# Design review of a minibinder against interferon-induced protein 44-like

The target was interferon-induced protein 44-like from Ruditapes philippinarum.

Target sequence: MNFGIHLGKGLTWWFPWREPDEGFCWTEDTEKKLKTEIEGIKPTERSGLTKLKALTIGACGHGKSALINSIASINAGYKTTVCNAAPSNETVTRVFRDIEFDDEFGQCVFGDISGLPLSTDIDPFLDDIKLIINGHIKSGYKFDPKKSISPENKEYYKETPSISDKIHCAIIVFDSRHWEEIHKSIIRNVKKIMETLHSMNIPVIAVLTKTDKLSAQVKYNVESIFRCKKTQQAVNKVAEQLAIPAPKVFPVVNFEERDHFTWRESIPILLFLRAYLRMAKEHAHHADEVVKKKI

Starting binder sequence: MTLEELAQKQFDGINEIMSLFGKMSRNGIEITDEDKDELKQLYDAYAEVMDNLDKYKKMSGEELQEEYEKFKKKYEKLKNKNEKKLS

This is the structural model for those sequences.
Amino acid sequence: MNFGIHLGKGLTWWFPWREPDEGFCWTEDTEKKLKTEIEGIKPTERSGLTKLKALTIGACGHGKSALINSIASINAGYKTTVCNAAPSNETVTRVFRDIEFDDEFGQCVFGDISGLPLSTDIDPFLDDIKLIINGHIKSGYKFDPKKSISPENKEYYKETPSISDKIHCAIIVFDSRHWEEIHKSIIRNVKKIMETLHSMNIPVIAVLTKTDKLSAQVKYNVESIFRCKKTQQAVNKVAEQLAIPAPKVFPVVNFEERDHFTWRESIPILLFLRAYLRMAKEHAHHADEVVKKKI
Amino acid sequence: MTLEELAQKQFDGINEIMSLFGKMSRNGIEITDEDKDELKQLYDAYAEVMDNLDKYKKMSGEELQEEYEKFKKKYEKLKNKNEKKLS
């Protein structure tokens, strides 16, 4: 419920800095409505697409695997694991994998990269990103830090990708606590990836994980995620550094480190899923309209 | 009482007063500066707990219950005073 219009300015210190929808409430019914809404966000039938594929990127230890497992758990209705967390900071081999979901989230696919390169020259990796976006790289490909995939690699190079192979949104995952304290090589290389995504007109959203470790208010009352100033500051800093609008930055609590999983922790994740699917659907529709006009 | 229970009950209490003020406003009933200050005091008690977790984690369940009873007394006074205005 939007209290601001009814209560005046003397109570602004309690008002959330983000209202995801007009009259937004933290209720179990809101979770159900978000799930129904998400299930209804599907590619247009005329596009030939059945999936809305996103590229997922995040440094080791920043909570990307936990986010993916949280999504799978919301879908299943109980805690489950579909993606193992990589060991922190020492993973040297990066693998591209398709991650799919069942039933209600069946339109979701994450083209996932199992880490972020830390070297100063990532041009081969950026070339591979361009190929992934256009659907040329198959699940299972192991990145070579010295060269991009060859079209001669028949096992993992797809010469004629389908519309379903293409990326329609990019998801960048950060630990909310460490943006300013993480390795400068991570920040540098994320910015290079962002430039590549921008040059290819790929819409980007960011997810800030571990907000419960950033803020005690969020840890004890997840509903504070859109009220707590520390979370707002982290969202604004990431939005600034990535040069994306603040509403495209989604704070979440991944439940993997919590004792219980409830509808409350689901809501921020569902808001993120809805945003990704809306952006991917619009991107896919726009790309389809451009092709039809040229024909 | 656990620290988790204290934090949840304080948070819920603040939200319940905010909801009550919203209902009063929609019915044309004034929310006074005194009422707003009293709600801020409830928030300050909650914020004190959240900003000093090491202190409160060391408290027994009985000590935490005592902290909640202080909050609850102020919460009920503010709630009851304003619920009468809707009758």

Every structure and binding outcome described here was predicted by computation, not measured.

## G22L

The first variant, G22L, showed no real departure from the starting design in predicted affinity. Gly22, in the binder's first helix, had only grazed target Leu7, whereas leucine reached target Phe3 and His6. Binder Phe11 also gained a contact with target Arg227. A nonpolar side chain is a reasonable partner for those two rings, but the added contact brought no evident benefit, and the starting design was kept.

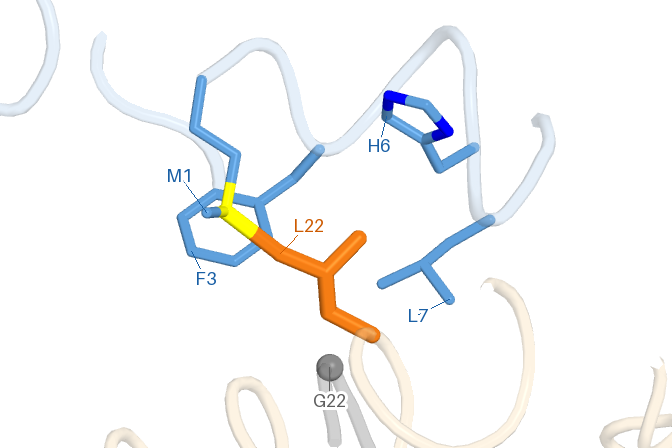
G22L is shown with the old residue in gray, the new one in orange, and target Met1, Phe3, His6 and Leu7 in blue. Only one of the repeated predictions is pictured each time, with dashes for its possible hydrogen bonds; the text counts only contacts that most of the models share.

## Q8Y+G22R+K57D

Modeling suggested that, upon Q8Y+G22R+K57D, the binder lost affinity for the target. In the first helix, Gln8 had formed a hydrogen bond to target Asn221; tyrosine lay against Asn221 and Arg264 without that bond. Binder Arg22 rested on target Leu7, as did Ile31 from the binder's loop. In the third helix, Asp57 removed a positive charge from beside target Lys219, but it formed no salt bridge and only brushed target Tyr220.

Binder Asn15 also lost its hydrogen bond to target Trp14, and binder Tyr46 its packing against target Asn221. These losses may have outweighed the gains, although no single edit could be blamed. None was carried forward.

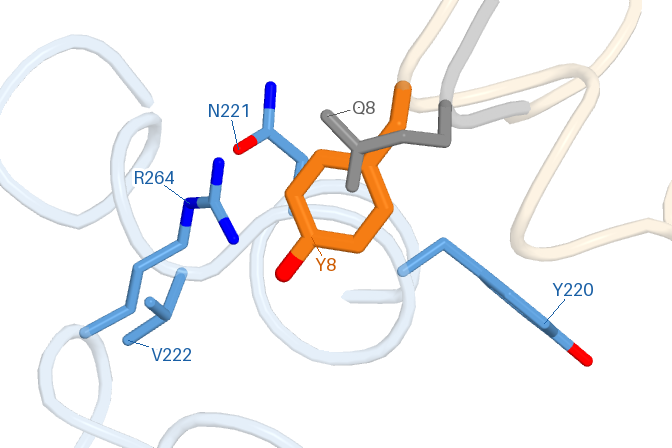
Q8Y is shown with target Tyr220, Asn221, Val222 and Arg264.

## I14G+K36S

With I14G+K36S, the predicted association with the target deteriorated sharply. Ile14 in the binder's first helix had lain against target Trp14, and Lys36 in its second helix against target Leu11. The variant could not be placed reliably on the target, so its new contacts were unknown. Both edits removed nonpolar surface, and glycine also tends to destabilize a helix; either effect could have contributed. The edits were dropped.

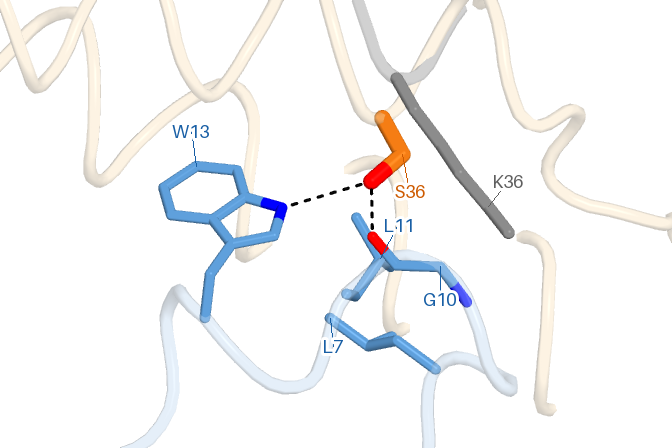
K36S is shown with target Leu7, Gly10, Leu11 and Trp13.

## M18F

After M18F, the binder was predicted to bind more loosely. Met18, in the first helix, had fitted among target Phe3, Leu11, Trp14 and Phe15, while phenylalanine kept only Leu11 and Phe15. Both side chains are hydrophobic, so shape was the likely difference: flexible methionine can follow an uneven surface that a rigid ring cannot. Met18 stayed.

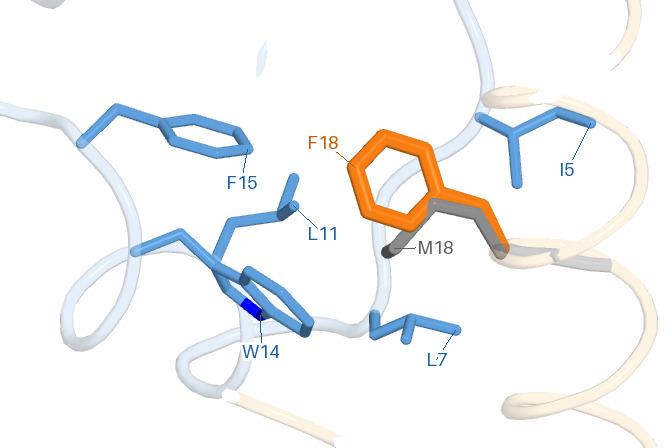
M18F is shown with target Ile5, Leu7, Leu11, Trp14 and Phe15, with the old binder laid onto the new pose.

## A7S+A47M

The computed effect of A7S+A47M on binding, judged against the starting design, was an improvement. In the first helix, Ser7 sat against target Tyr220 as alanine had. In the second, Ala47 had made no consistent contact, and the longer methionine reached target Gln217. That added reach was a plausible source of the gain, but the edits were not tested separately. Both were carried forward, making this variant the best design so far.

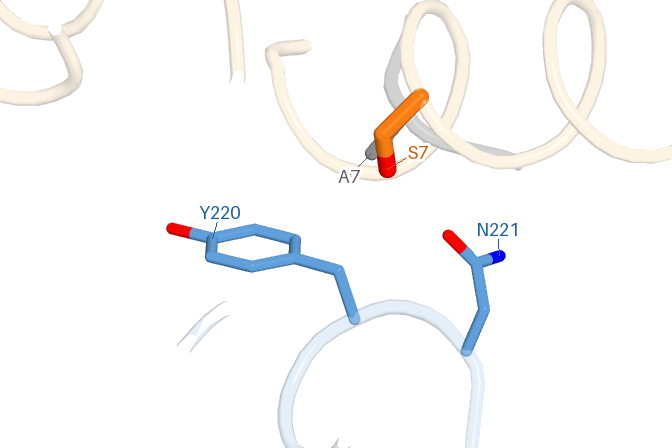
A7S is shown with target Tyr220 and Asn221.

## S7Y+Q8R+F11L

S7Y+Q8R+F11L was predicted to be strongly affinity-reducing. All three edits lay in the first helix. Tyr7 kept the contact with target Tyr220 and added a hydrogen bond to its backbone, but binder Leu3 and Glu4 lost their hold on that residue. Arg8 gave up glutamine's hydrogen bond to target Asn221 and sat near the similarly positive target Arg264. Binder Phe11 had spanned target Trp14, Asn221, Glu223 and Arg227, whereas leucine reached only Trp14.

The hydrogen bond from binder Asn15 to target Trp14 also disappeared. Crowding at position 7 and reduced coverage at position 11 were both plausible causes, and the variant was set aside.

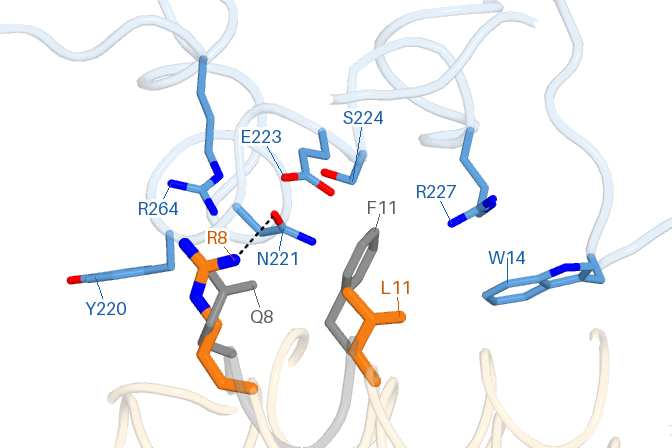
F11L and Q8R are shown with target Trp14, Tyr220, Asn221, Glu223, Ser224, Arg227 and Arg264.

## Q8R

Q8R alone gave an improvement in predicted affinity over the best design so far. In place of glutamine's hydrogen bond to target Asn221, arginine formed a salt bridge with target Glu223 and lay against target Arg264 despite their shared charge. Binder Met50 also gained a contact with target Ala216.

The salt bridge probably outweighed the nearby repulsion. It had been absent when the same arginine came with S7Y+F11L, suggesting that its benefit depended on its neighbors and that one or both of those edits caused the earlier loss. Q8R was carried forward.

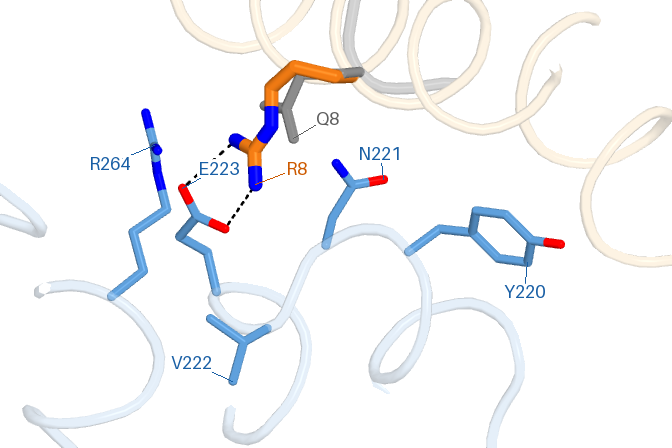
Q8R is shown with target Tyr220, Asn221, Val222, Glu223 and Arg264.

## L3A+K57R

Modeling suggested that L3A+K57R cost the binder a great deal of affinity. Leu3, near the start of the first helix, had rested against target Tyr220, and alanine made no lasting contact. Binder Arg57 added a hydrogen bond to that tyrosine but, like lysine, held a positive charge near target Lys219.

Binder Asn15 lost its hydrogen bond to target Trp14, and binder Met50 its contact with target Ala216. Reduced nonpolar cover over target Tyr220 may have mattered, though the two edits could not be separated. Neither was kept.

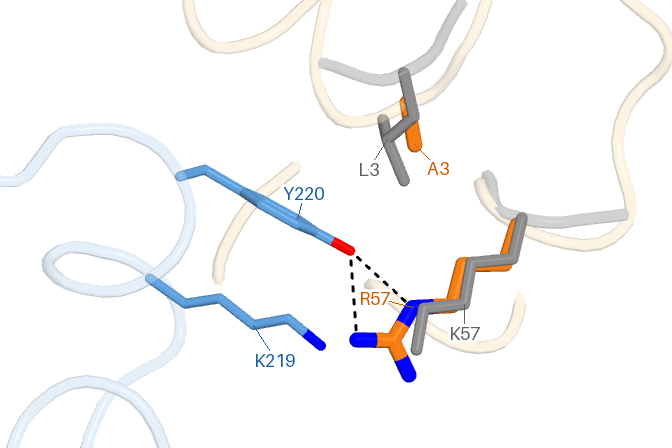
K57R and L3A are shown with target Lys219 and Tyr220.

## M47Y

With M47Y, the modeled association deteriorated greatly. Binder Met47 had touched target Gln217, whereas tyrosine lay against target Trp13. The effects spread: binder Met18 lost target Leu11 and Trp14, and binder Lys36 lost a hydrogen bond to the backbone of target Lys9. The bulky ring probably shifted how the binder sat on the target, trading established contacts for a new one. Met47 was retained.

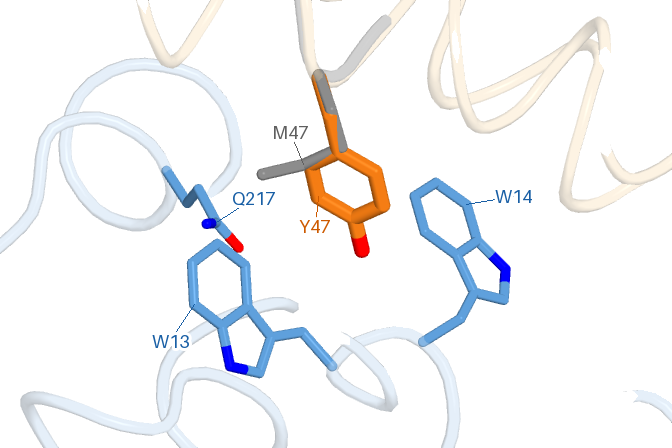
M47Y is shown with target Trp13, Trp14 and Gln217, with the old binder laid onto the new pose.

## L3I+S7V

After L3I+S7V, the binder was expected to bind more loosely. Binder Ile3 only skimmed target Tyr220, where leucine had made a full contact, while Val7 stayed against it as serine had. Binder Arg8 gained a hydrogen bond to target Asn221, binder Lys36 reached target Gly10, and binder Lys57 was no longer close to target Lys219.

Against those changes, binder Asn15 lost its hydrogen bond to target Trp14, and binder Leu53 lost target Ala216. Isoleucine and valine both branch near the backbone, which may have suited this end of the helix poorly. Both edits were dropped.

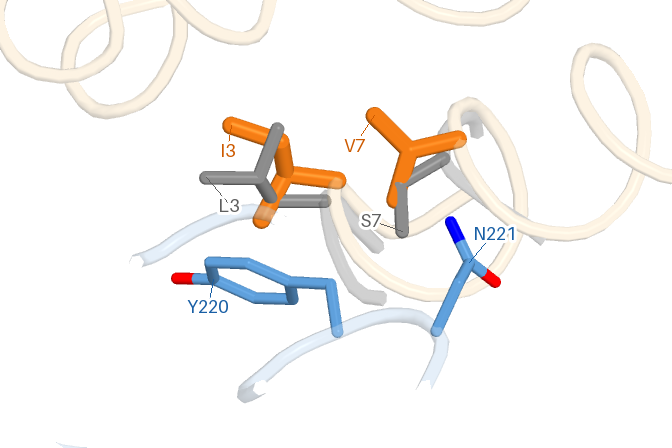
S7V and L3I are shown with target Tyr220 and Asn221.

## E4D

The predicted effect of E4D, judged against the best design so far, was about neutral. Glutamate and aspartate both lay against target Tyr220 from the first helix. Shortening the side chain preserved its charge and its contact, which probably explained the tolerance. Binder Glu4 was kept.

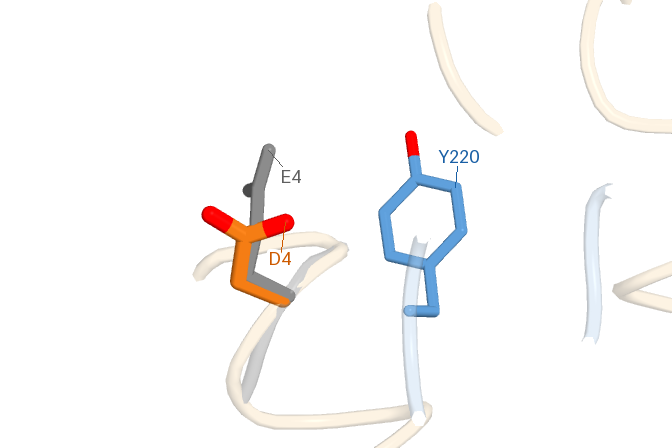
E4D is shown with target Tyr220.

## R8Y+N15W

R8Y+N15W was computed to be strongly affinity-reducing. Binder Tyr8 lost arginine's salt bridge to target Glu223 and made only glancing contact with target Asn221 and Arg264. Farther along the first helix, Trp15 spread across target Phe3, Trp14 and Arg227, but lacked asparagine's hydrogen bond to Trp14. Binder Met18 also lost target Phe15. The broader aromatic contact apparently could not make up for the lost interactions, and neither edit was retained.

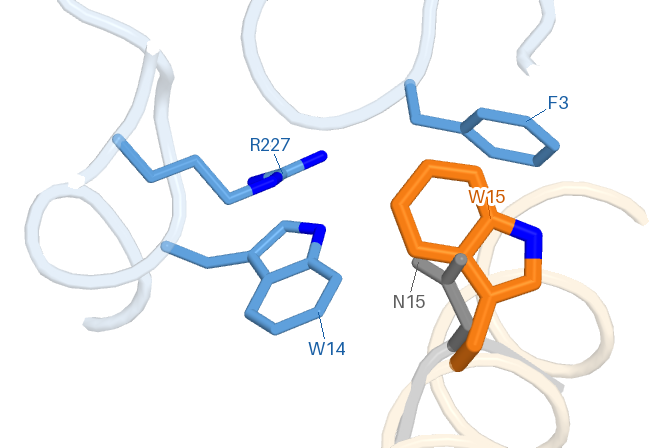
N15W is shown with target Phe3, Trp14 and Arg227.

## R8D+I31Y

R8D+I31Y brought a large decline in predicted affinity from the best design so far. Binder Asp8 formed a hydrogen bond to target Asn221 but lost the salt bridge to target Glu223 and the contact with target Arg264. In the binder's loop, Ile31 had scarcely reached target Leu7, while tyrosine lay against both Leu7 and Leu11. Reversing the charge near target Glu223 was a likely liability, although a cost from the loop edit could not be excluded. Both edits were discarded.

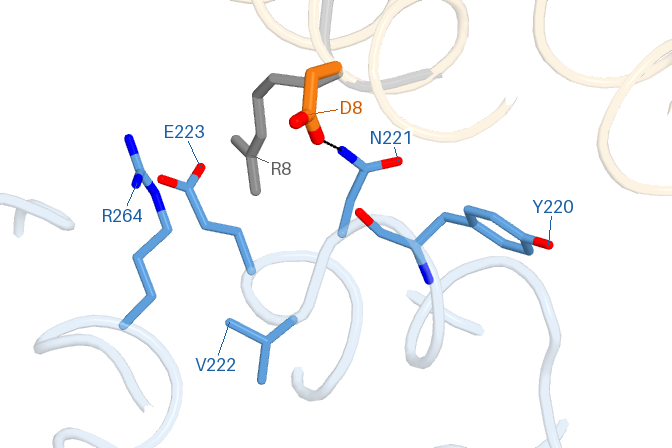
R8D is shown with target Tyr220, Asn221, Val222, Glu223 and Arg264.

## R8Q+N15F

Modeling suggested that, upon R8Q+N15F, the binder suffered a large loss of affinity. The restored Gln8 formed hydrogen bonds to target Asn221 and Glu223 and still touched target Arg264, but a neutral amide cannot form a salt bridge. Binder Phe15 lay against target Trp14 without asparagine's hydrogen bond, and binder Met50 lost target Ala216. Undoing Q8R probably explained part of the decline, and a bulky ring at position 15 may have added to it. The best design so far was unchanged.

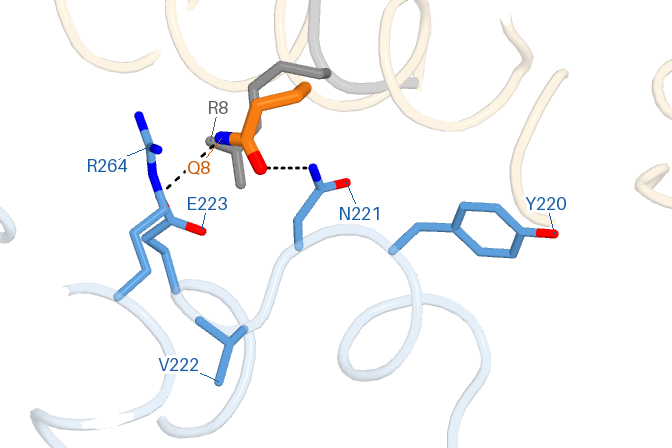
R8Q is shown with target Tyr220, Asn221, Val222, Glu223 and Arg264.

## F11Y+S19K+G22L

With F11Y+S19K+G22L, the predicted association improved. In the first helix, Tyr11 kept phenylalanine's contacts with target Trp14, Asn221 and Glu223, though not Arg227. Neither serine nor lysine at position 19 engaged the target consistently. Binder Leu22 reached target Met1 and His6, where glycine had only grazed Leu7.

Binder Met18 exchanged target Phe15 for Phe3, and binder Ser25 gained a hydrogen bond to the backbone of target His6. Closer seating against the start of the target chain may have helped. However, G22L alone had been neutral in the starting design, so no one edit could take the credit. All three were carried forward.

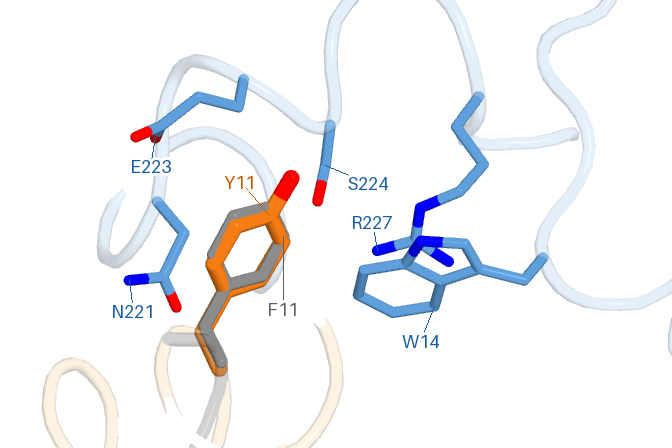
F11Y is shown with target Trp14, Asn221, Glu223, Ser224 and Arg227.

## L3M+K40M

After L3M+K40M, the binder was predicted to bind more loosely. Binder Met3 lay against target Tyr220 as leucine had, and Met40 in the second helix lay against target Trp13 as lysine had. The contacts did not explain the decline, and neither edit was kept.

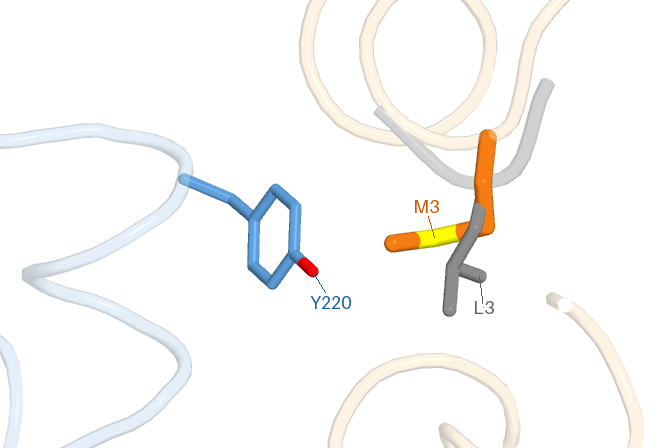
L3M is shown with target Tyr220.

## Final design: A7S+Q8R+F11Y+S19K+G22L+A47M

The best design overall was the one reached with F11Y+S19K+G22L, which also carried A7S+A47M and Q8R. It was predicted to bind far better than the starting design, and its interface was modeled with confidence.

Final binder sequence: MTLEELSRKQYDGINEIMKLFLKMSRNGIEITDEDKDELKQLYDAYMEVMDNLDKYKKMSGEELQEEYEKFKKKYEKLKNKNEKKLS

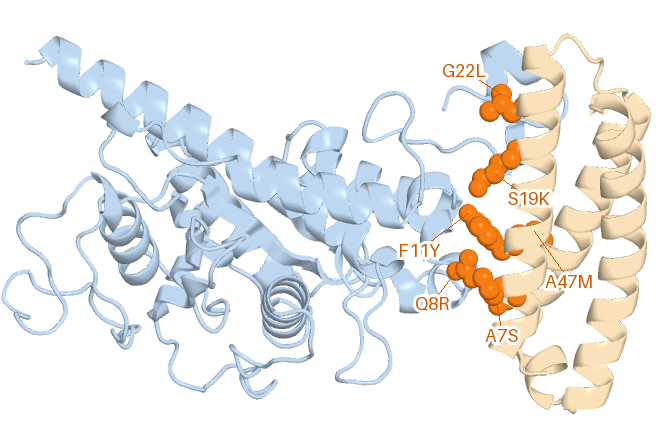
The whole final complex is shown with the target in pale blue, the binder in pale orange and the side chains that differ from the start as orange spheres.

## What this target wants from a binder

The predictions favored a binder that covered two target patches together. The first was largely hydrophobic, built around target Phe3, Leu7, Leu11, Trp13 and Trp14. Binder Ile14, Met18, Phe21, Leu39 and Tyr43 met it with nonpolar surface, supported by the long side chains of Lys36 and Lys40, with Leu22 and Ser25 beside target His6. Flexible methionine was preferred to phenylalanine at position 18. An aromatic residue at binder position 11 linked target Trp14 to the second patch.

That patch ran from target Ala216 to Glu223. Binder Leu3, Glu4, Ser7, Met50 and Leu53 surrounded target Tyr220, and binder Tyr46 formed a hydrogen bond to target Asn221. The favored designs had leucine at position 3, a small residue at 7 and methionine at 47, while either acidic residue served at 4. The only gain isolated to a single edit came from arginine at position 8, paired with target Glu223.

The predictions argued most directly against phenylalanine at binder position 18 and tyrosine at 47. They also disfavored variants that replaced binder Leu3 or Arg8, enlarged Ser7, put leucine at 11, put an aromatic ring at 15, or shortened Ile14 and Lys36, although those edits were tested only in combination. Added contacts alone were a poor guide: the favored designs extended the interface while staying seated on both patches.